# Designing a minibinder against a halobacterial thioredoxin

The target is a thiol-disulfide isomerase/thioredoxin from Halobacteria, possibly one domain of a larger protein. Its binding site spans both loops and helices.

Target sequence: MNGAFEKPHRLDTGDELDDLVADHDVVLVDFYTKGCTLCQSIEPVVGNVARATDATVAMLNPQTDLDLVEEYDIQSVPTLLLFEGGEPVARMASGFEGTESVVVFVTENSSAERR

Starting binder, 91 residues: SGLDRRMEELNAAVVEAAENGDNAAALRYGRELKEVLERIAGEMAGNERVQEWYRLAREAFDAFEADRTDYNRNRAWLQMSAMVRRVRKAR

This is the structural model for those sequences.
Amino acid sequence: MNGAFEKPHRLDTGDELDDLVADHDVVLVDFYTKGCTLCQSIEPVVGNVARATDATVAMLNPQTDLDLVEEYDIQSVPTLLLFEGGEPVARMASGFEGTESVVVFVTENSSAERR
Amino acid sequence: SGLDRRMEELNAAVVEAAENGDNAAALRYGRELKEVLERIAGEMAGNERVQEWYRLAREAFDAFEADRTDYNRNRAWLQMSAMVRRVRKAR
Repeated sequence: MNGAFEKPHRLDTGDELDDLVADHDVVLVDFYTKGCTLCQSIEPVVGNVARATDATVAMLNPQTDLDLVEEYDIQSVPTLLLFEGGEPVARMASGFEGTESVVVFVTENSSAERR
Repeated sequence: SGLDRRMEELNAAVVEAAENGDNAAALRYGRELKEVLERIAGEMAGNERVQEWYRLAREAFDAFEADRTDYNRNRAWLQMSAMVRRVRKAR
């Protein structure tokens, strides 16, 4: 049965990210930038992941808070960073990934489950 | 300093070019920014974090210059912007 889900959260700052990962058990964060074609291609994928799993999903442009680039060692976009219990537990930074690949990434590296 | 001001001006131009998908402008301003960052890294040779971020920025830009994809462009300006911020904080 499909329960309620939240659409991906759009975050602007590291403080908002800190709040989100503190308030939710499992959070998938999509780091993106403007002018990034791959980032645009993966946006519907992370929306699908928000529907297909019980993980909380967020999107964040690190240009709005470049301290995040150093803090999380973001070397490229898109980068998917998975948090559990407020801490990073896995990352995926290999370019485009389809919905099933990201769902598997989330469910295999955290306690999040398919809906 | 004048070098720092030029760093900031060039970084703004690179960011704008990259956000617009303008590879020619991103390459043009990025080459100038790389040269400025190299000089700044030389001035800060004892700062290991600045050296690391310069290496990352240089490698990302060189990759973009060699293979001018959207991915490499965005990686280059992200790493260059991160180094600019690192220098700003260290000064």

The target's loops contribute T33 to C36, I74 to V77, and A93 to the site. Its helices contribute T37, L38, P62 and Q63, the hydrophobic L66 and V69, and the acidic D67 and E70. The binder meets this surface mainly through helix 4, with further contacts from helices 1 and 3.

All structures and effects described here come from computational prediction, not measurement. Each trial edits the binder and is compared with the template, the best design so far, which at first is the starting binder.

## 1. What does D70→N do in helix 4?

D70→N reduces predicted binding. Binder D70 hydrogen-bonds to both the backbone and the side chain of target T37, whereas the variant cannot be placed reliably on the target. Asparagine keeps the size of aspartate but loses the charge and swaps an acceptor oxygen for a donor group, which suggests that the carboxylate matters here.

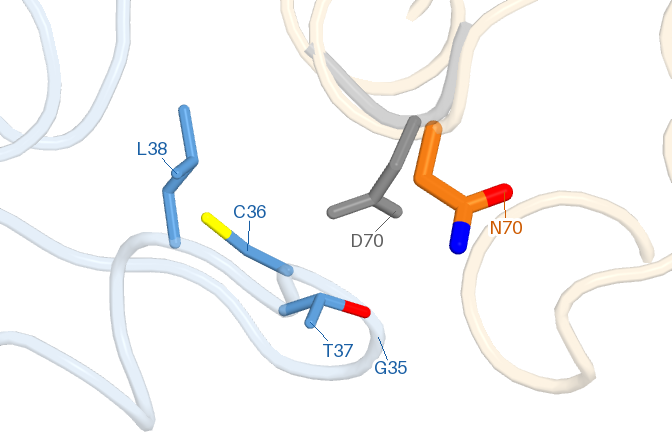
D70→N laid onto the template's pose, with the old side chain in gray, the new one in orange, and target G35, C36, T37 and L38 in blue. Throughout, dashed lines are the polar contacts of just the one model drawn; the discussion ignores those that don't recur across predictions.

## 2. How does Y71→Q fare in helix 4?

With Y71→Q, the design is predicted to bind worse. Binder Y71 lies against target S76 and hydrogen-bonds to it. Glutamine can also form hydrogen bonds, but probably cannot replace the ring's broad packing surface. The variant's position on the target is uncertain.

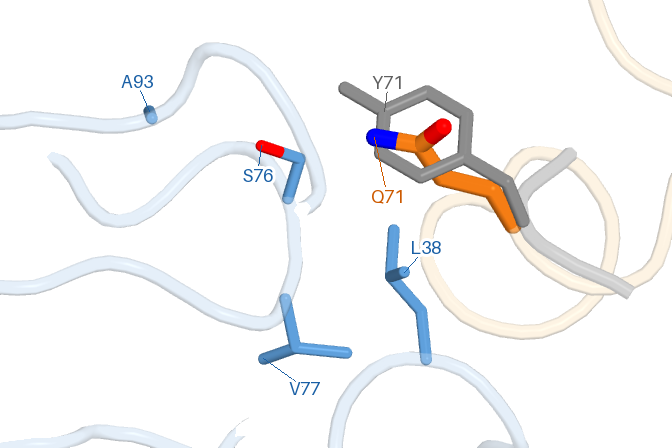
Y71→Q, shown with target L38, S76, V77 and A93.

## 3. What follows from R49→K in helix 3?

R49→K leaves predicted binding essentially unchanged, and the template keeps arginine. Binder R49 forms a salt bridge with target E70, while lysine makes no lasting contact with the target. That particular bridge therefore seems dispensable, at least while the position stays positively charged.

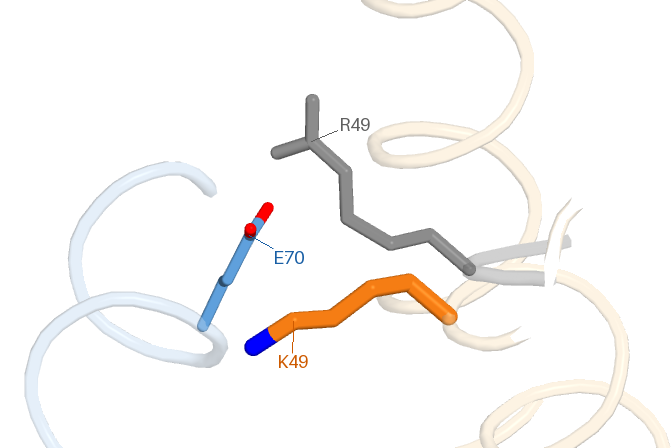
R49→K, shown with target E70.

## 4. What is the effect of A18→V in helix 1?

Predicted binding is reduced by A18→V. Binder A18 only grazes target G35, yet the valine variant has no dependable binding position. The branched side chain might crowd the interface or the binder's own helices, but so faint a contact does not explain the result.

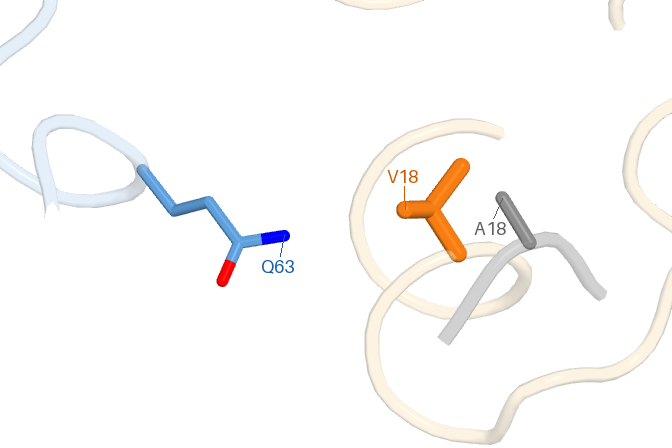
A18→V, shown with target Q63.

## 5. What happens with Y71→A in helix 4?

The Y71→A variant is predicted to bind worse. Alanine removes the ring and hydroxyl with which binder Y71 meets target S76, and no clear docking arrangement emerges. Since neither glutamine nor alanine substitutes for it, tyrosine likely offers a useful combination of reach, flat surface and hydrogen bonding.

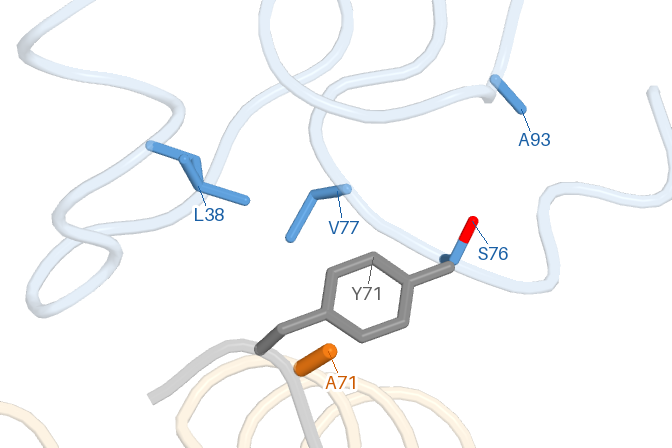
Y71→A, shown with target L38, S76, V77 and A93.

## 6. How does R73→N in helix 4 affect the design?

R73→N reduces predicted binding. In the template, binder R73 donates a hydrogen bond to the backbone of target G35. Asparagine is much shorter and may be unable to reach that loop, although the variant's placement is too uncertain to show this directly.

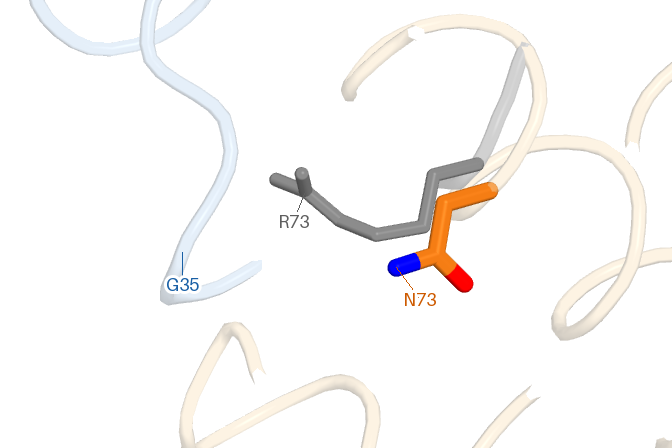
R73→N, shown with target G35.

## 7. What comes of R75→E in helix 4?

With R75→E, predicted binding is reduced, so the starting binder remains the template. Binder R75 rests against target S76, while the variant has no trustworthy fit. Glutamate both shortens the side chain and reverses its charge, and either change could be responsible.

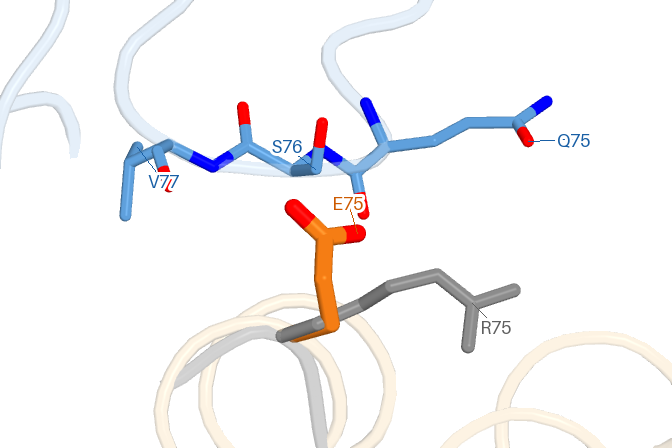
R75→E laid onto the template's pose, with target Q75, S76 and V77.

## 8. How does N74→H fare in helix 4?

N74→H improves predicted binding and is carried into the template. Binder N74 hydrogen-bonds to the backbone of target G35 and sits against target C36. Histidine keeps both contacts, adds a hydrogen bond to target T33, and also lies against G35.

Glycine has no side chain and leaves its backbone accessible, so a flat ring with polar nitrogens plausibly suits this loop. The gain comes even though binder R73 loses its own hydrogen bond to target G35.

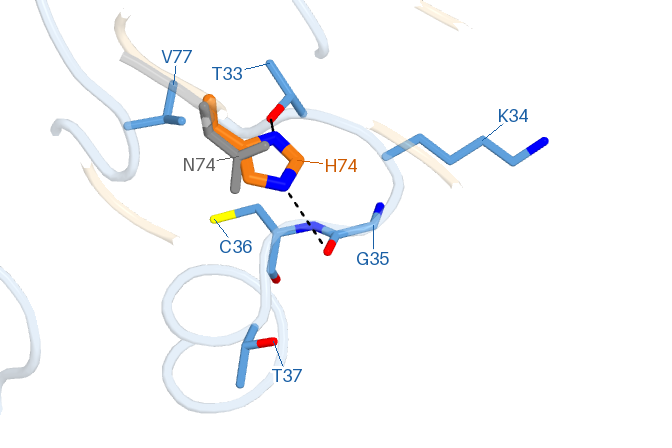
N74→H, shown with target T33, K34, G35, C36, T37 and V77.

## 9. What does A82→V do in helix 4?

The design with A82→V is predicted to bind worse, and alanine stays. Both side chains touch target V69, but the contacts around them shift. Binder W53 loses its packing against target V69 and E70, while binder R86 gains packing against E70. Valine's extra bulk may disturb its neighbours in an already close fit.

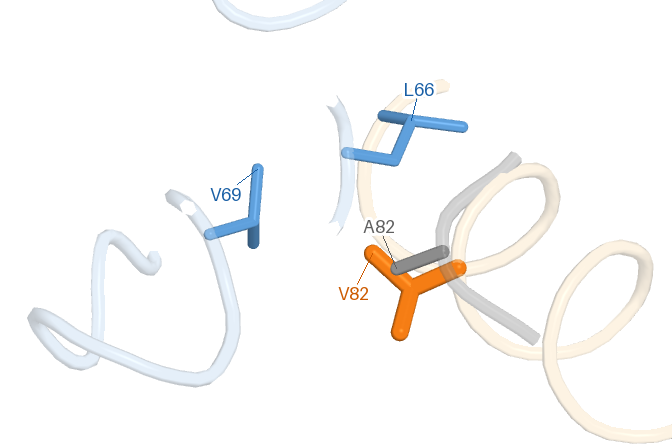
A82→V, shown with target L66 and V69.

## 10. What is the effect of A82→R in helix 4?

A82→R greatly reduces predicted binding and is not kept. The small methyl group of binder A82 sits against hydrophobic target V69, whereas the long, charged arginine leaves the complex without a reliable arrangement. Together with the valine result, this suggests that there is little room here, and that burying a charge may add to the cost.

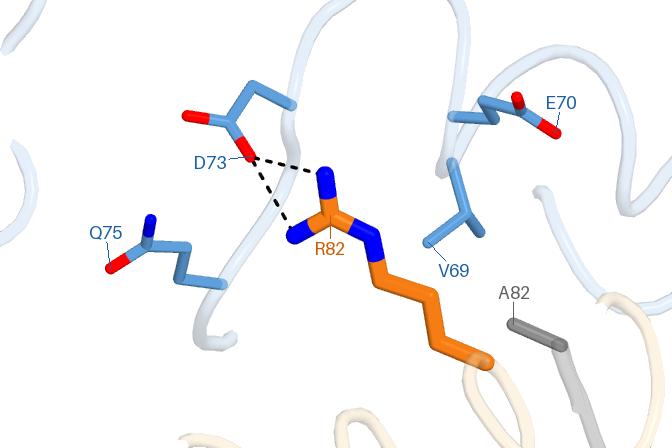
A82→R, shown with target V69, E70, D73 and Q75.

## 11. What happens with S81→A in helix 4?

Predicted binding is about the same after S81→A, so serine stays. In the current template, binder S81 hydrogen-bonds to target Q63 and packs against target L66. Alanine loses the bond and only brushes L66. The hydroxyl apparently adds little, perhaps because bonding to the target merely replaces bonding to water.

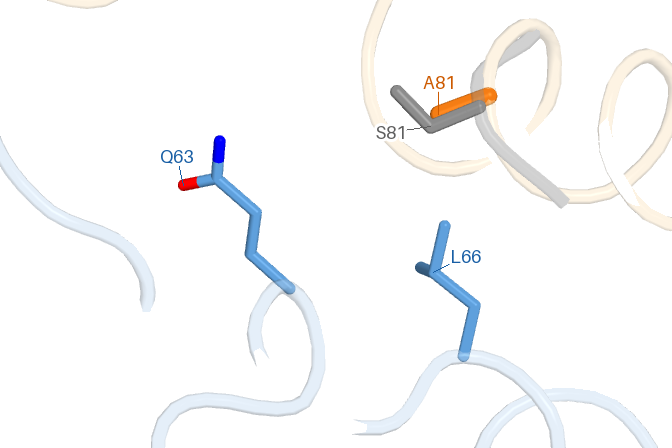
S81→A, shown with target Q63 and L66.

## 12. What follows from E19→W in helix 1?

The E19→W variant is predicted to bind much worse, and the template keeps glutamate. Binder E19 lies against target K34, where its negative charge may suit the lysine even without a salt bridge. With tryptophan, the binder's position becomes uncertain. Added bulk, lost charge or both could account for this.

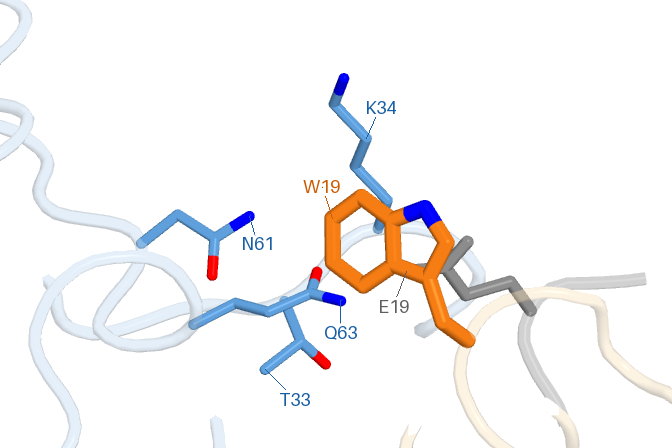
E19→W, shown with target T33, K34, N61 and Q63.

## 13. What comes of W53→M in helix 3?

W53→M greatly improves predicted binding and joins N74→H in the template. Binder W53 touches target V69 and E70, while methionine touches only E70. Elsewhere, binder R49 gains packing against target E70, and binder S81 loses its hydrogen bond to target Q63.

These contacts alone do not explain so large a gain. One possibility is that a slim, flexible side chain lets the binder settle against the target helix more comfortably than a rigid double ring does.

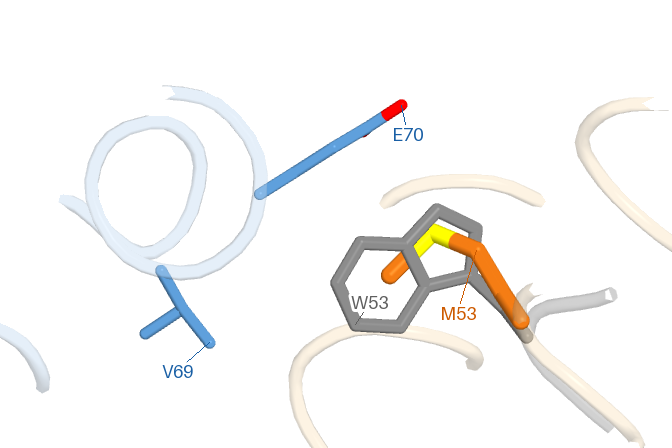
W53→M, shown with target V69 and E70.

## 14. How does R49→E in helix 3 affect the design?

Predicted binding is sharply reduced by R49→E, so arginine stays. Binder R49 now both packs against target E70 and forms a salt bridge with it. Glutamate instead puts a negative charge beside that acidic residue. Because lysine gives up the bridge at no evident cost in the earlier template, repulsion is a likelier cause than the missing bridge alone.

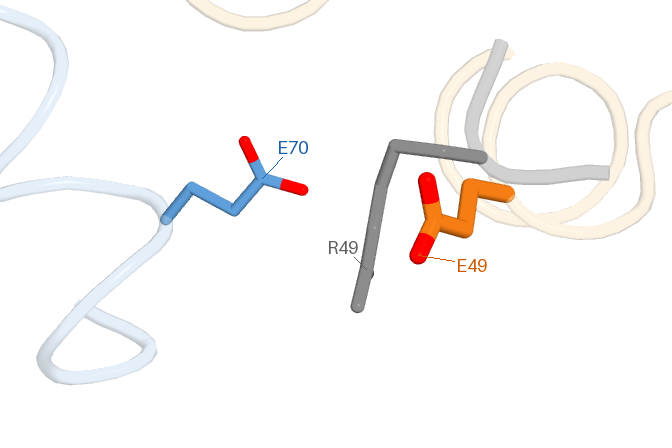
R49→E, shown with target E70.

## 15. What does Q79→M do in helix 4?

With Q79→M, the design is predicted to bind better and becomes the template. Binder Q79 hydrogen-bonds to the backbone of target I74, whereas methionine lies against target Q75. A polar amide must shed water to enter an interface, and its hydrogen bond may not repay that cost. Nonpolar packing from a side chain of similar length seems to suit this spot better.

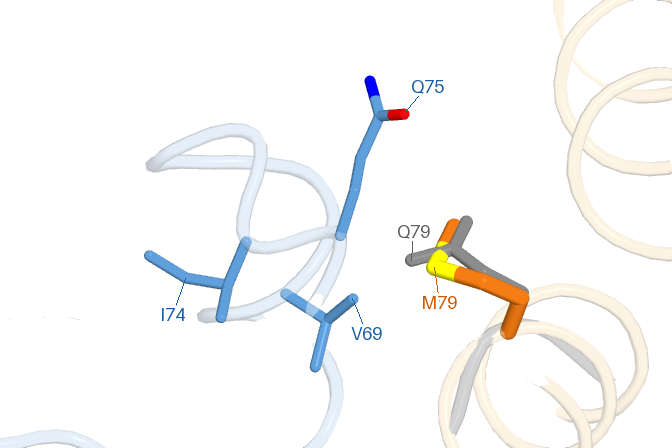
Q79→M, shown with target V69, I74 and Q75.

## 16. What happens with W77→M in helix 4?

W77→M improves predicted binding and is carried forward. Methionine keeps the contacts that binder W77 makes with target T33 and Q63, and neighbouring binder L78 gains packing against target P62. The smaller, more flexible side chain may allow this part of the helix to seat more closely.

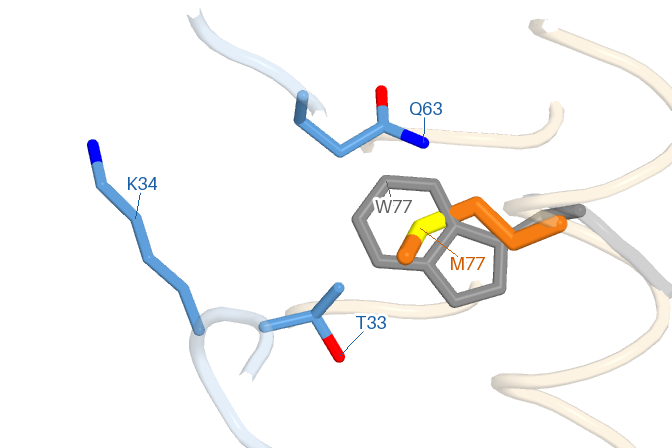
W77→M, shown with target T33, K34 and Q63.

## The resulting design

The best design overall carries W53→M + N74→H + W77→M + Q79→M and is predicted to bind far better than the starting binder, with a confidently modelled interface.

Final sequence: SGLDRRMEELNAAVVEAAENGDNAAALRYGRELKEVLERIAGEMAGNERVQEMYRLAREAFDAFEADRTDYNRHRAMLMMSAMVRRVRKAR

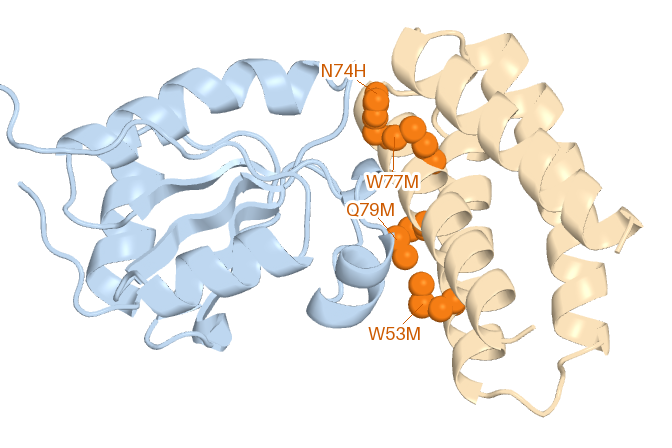
The whole final complex, with the target in pale blue, the binder in pale orange, and the side chains that differ from the start as orange spheres.

## What this target wants from a binder

The predictions favor an interface carried by helix 4, with specific polar groups at one end. These are a carboxylate at binder position 70 for target T37, tyrosine at binder 71 for target S76, and histidine at binder 74 for the target loop from T33 to C36. Arginine is preferred at binder 73 and 75, though each is compared with only one alternative.

In the middle, the predictions favor flexible nonpolar side chains. Methionine suits binder positions 53, 77 and 79, around binder L78, which is never edited but touches target P62, Q63, V69 and I74. Binder 82 is best kept small against target V69, while binder 81 accepts serine or alanine.

Around the edge, the predictions favor complementary charge: arginine or lysine at binder 49 near target E70, and glutamate at binder 19 beside target K34. The modelled salt bridges from binder R85 and K89 to target D67, and from binder R86 to target E70, fit this pattern but are untested. The changes to avoid, by these predictions, are added bulk at binder 18, 19 or 82, a negative charge at binder 49 or 75, and the loss of binder D70 or Y71.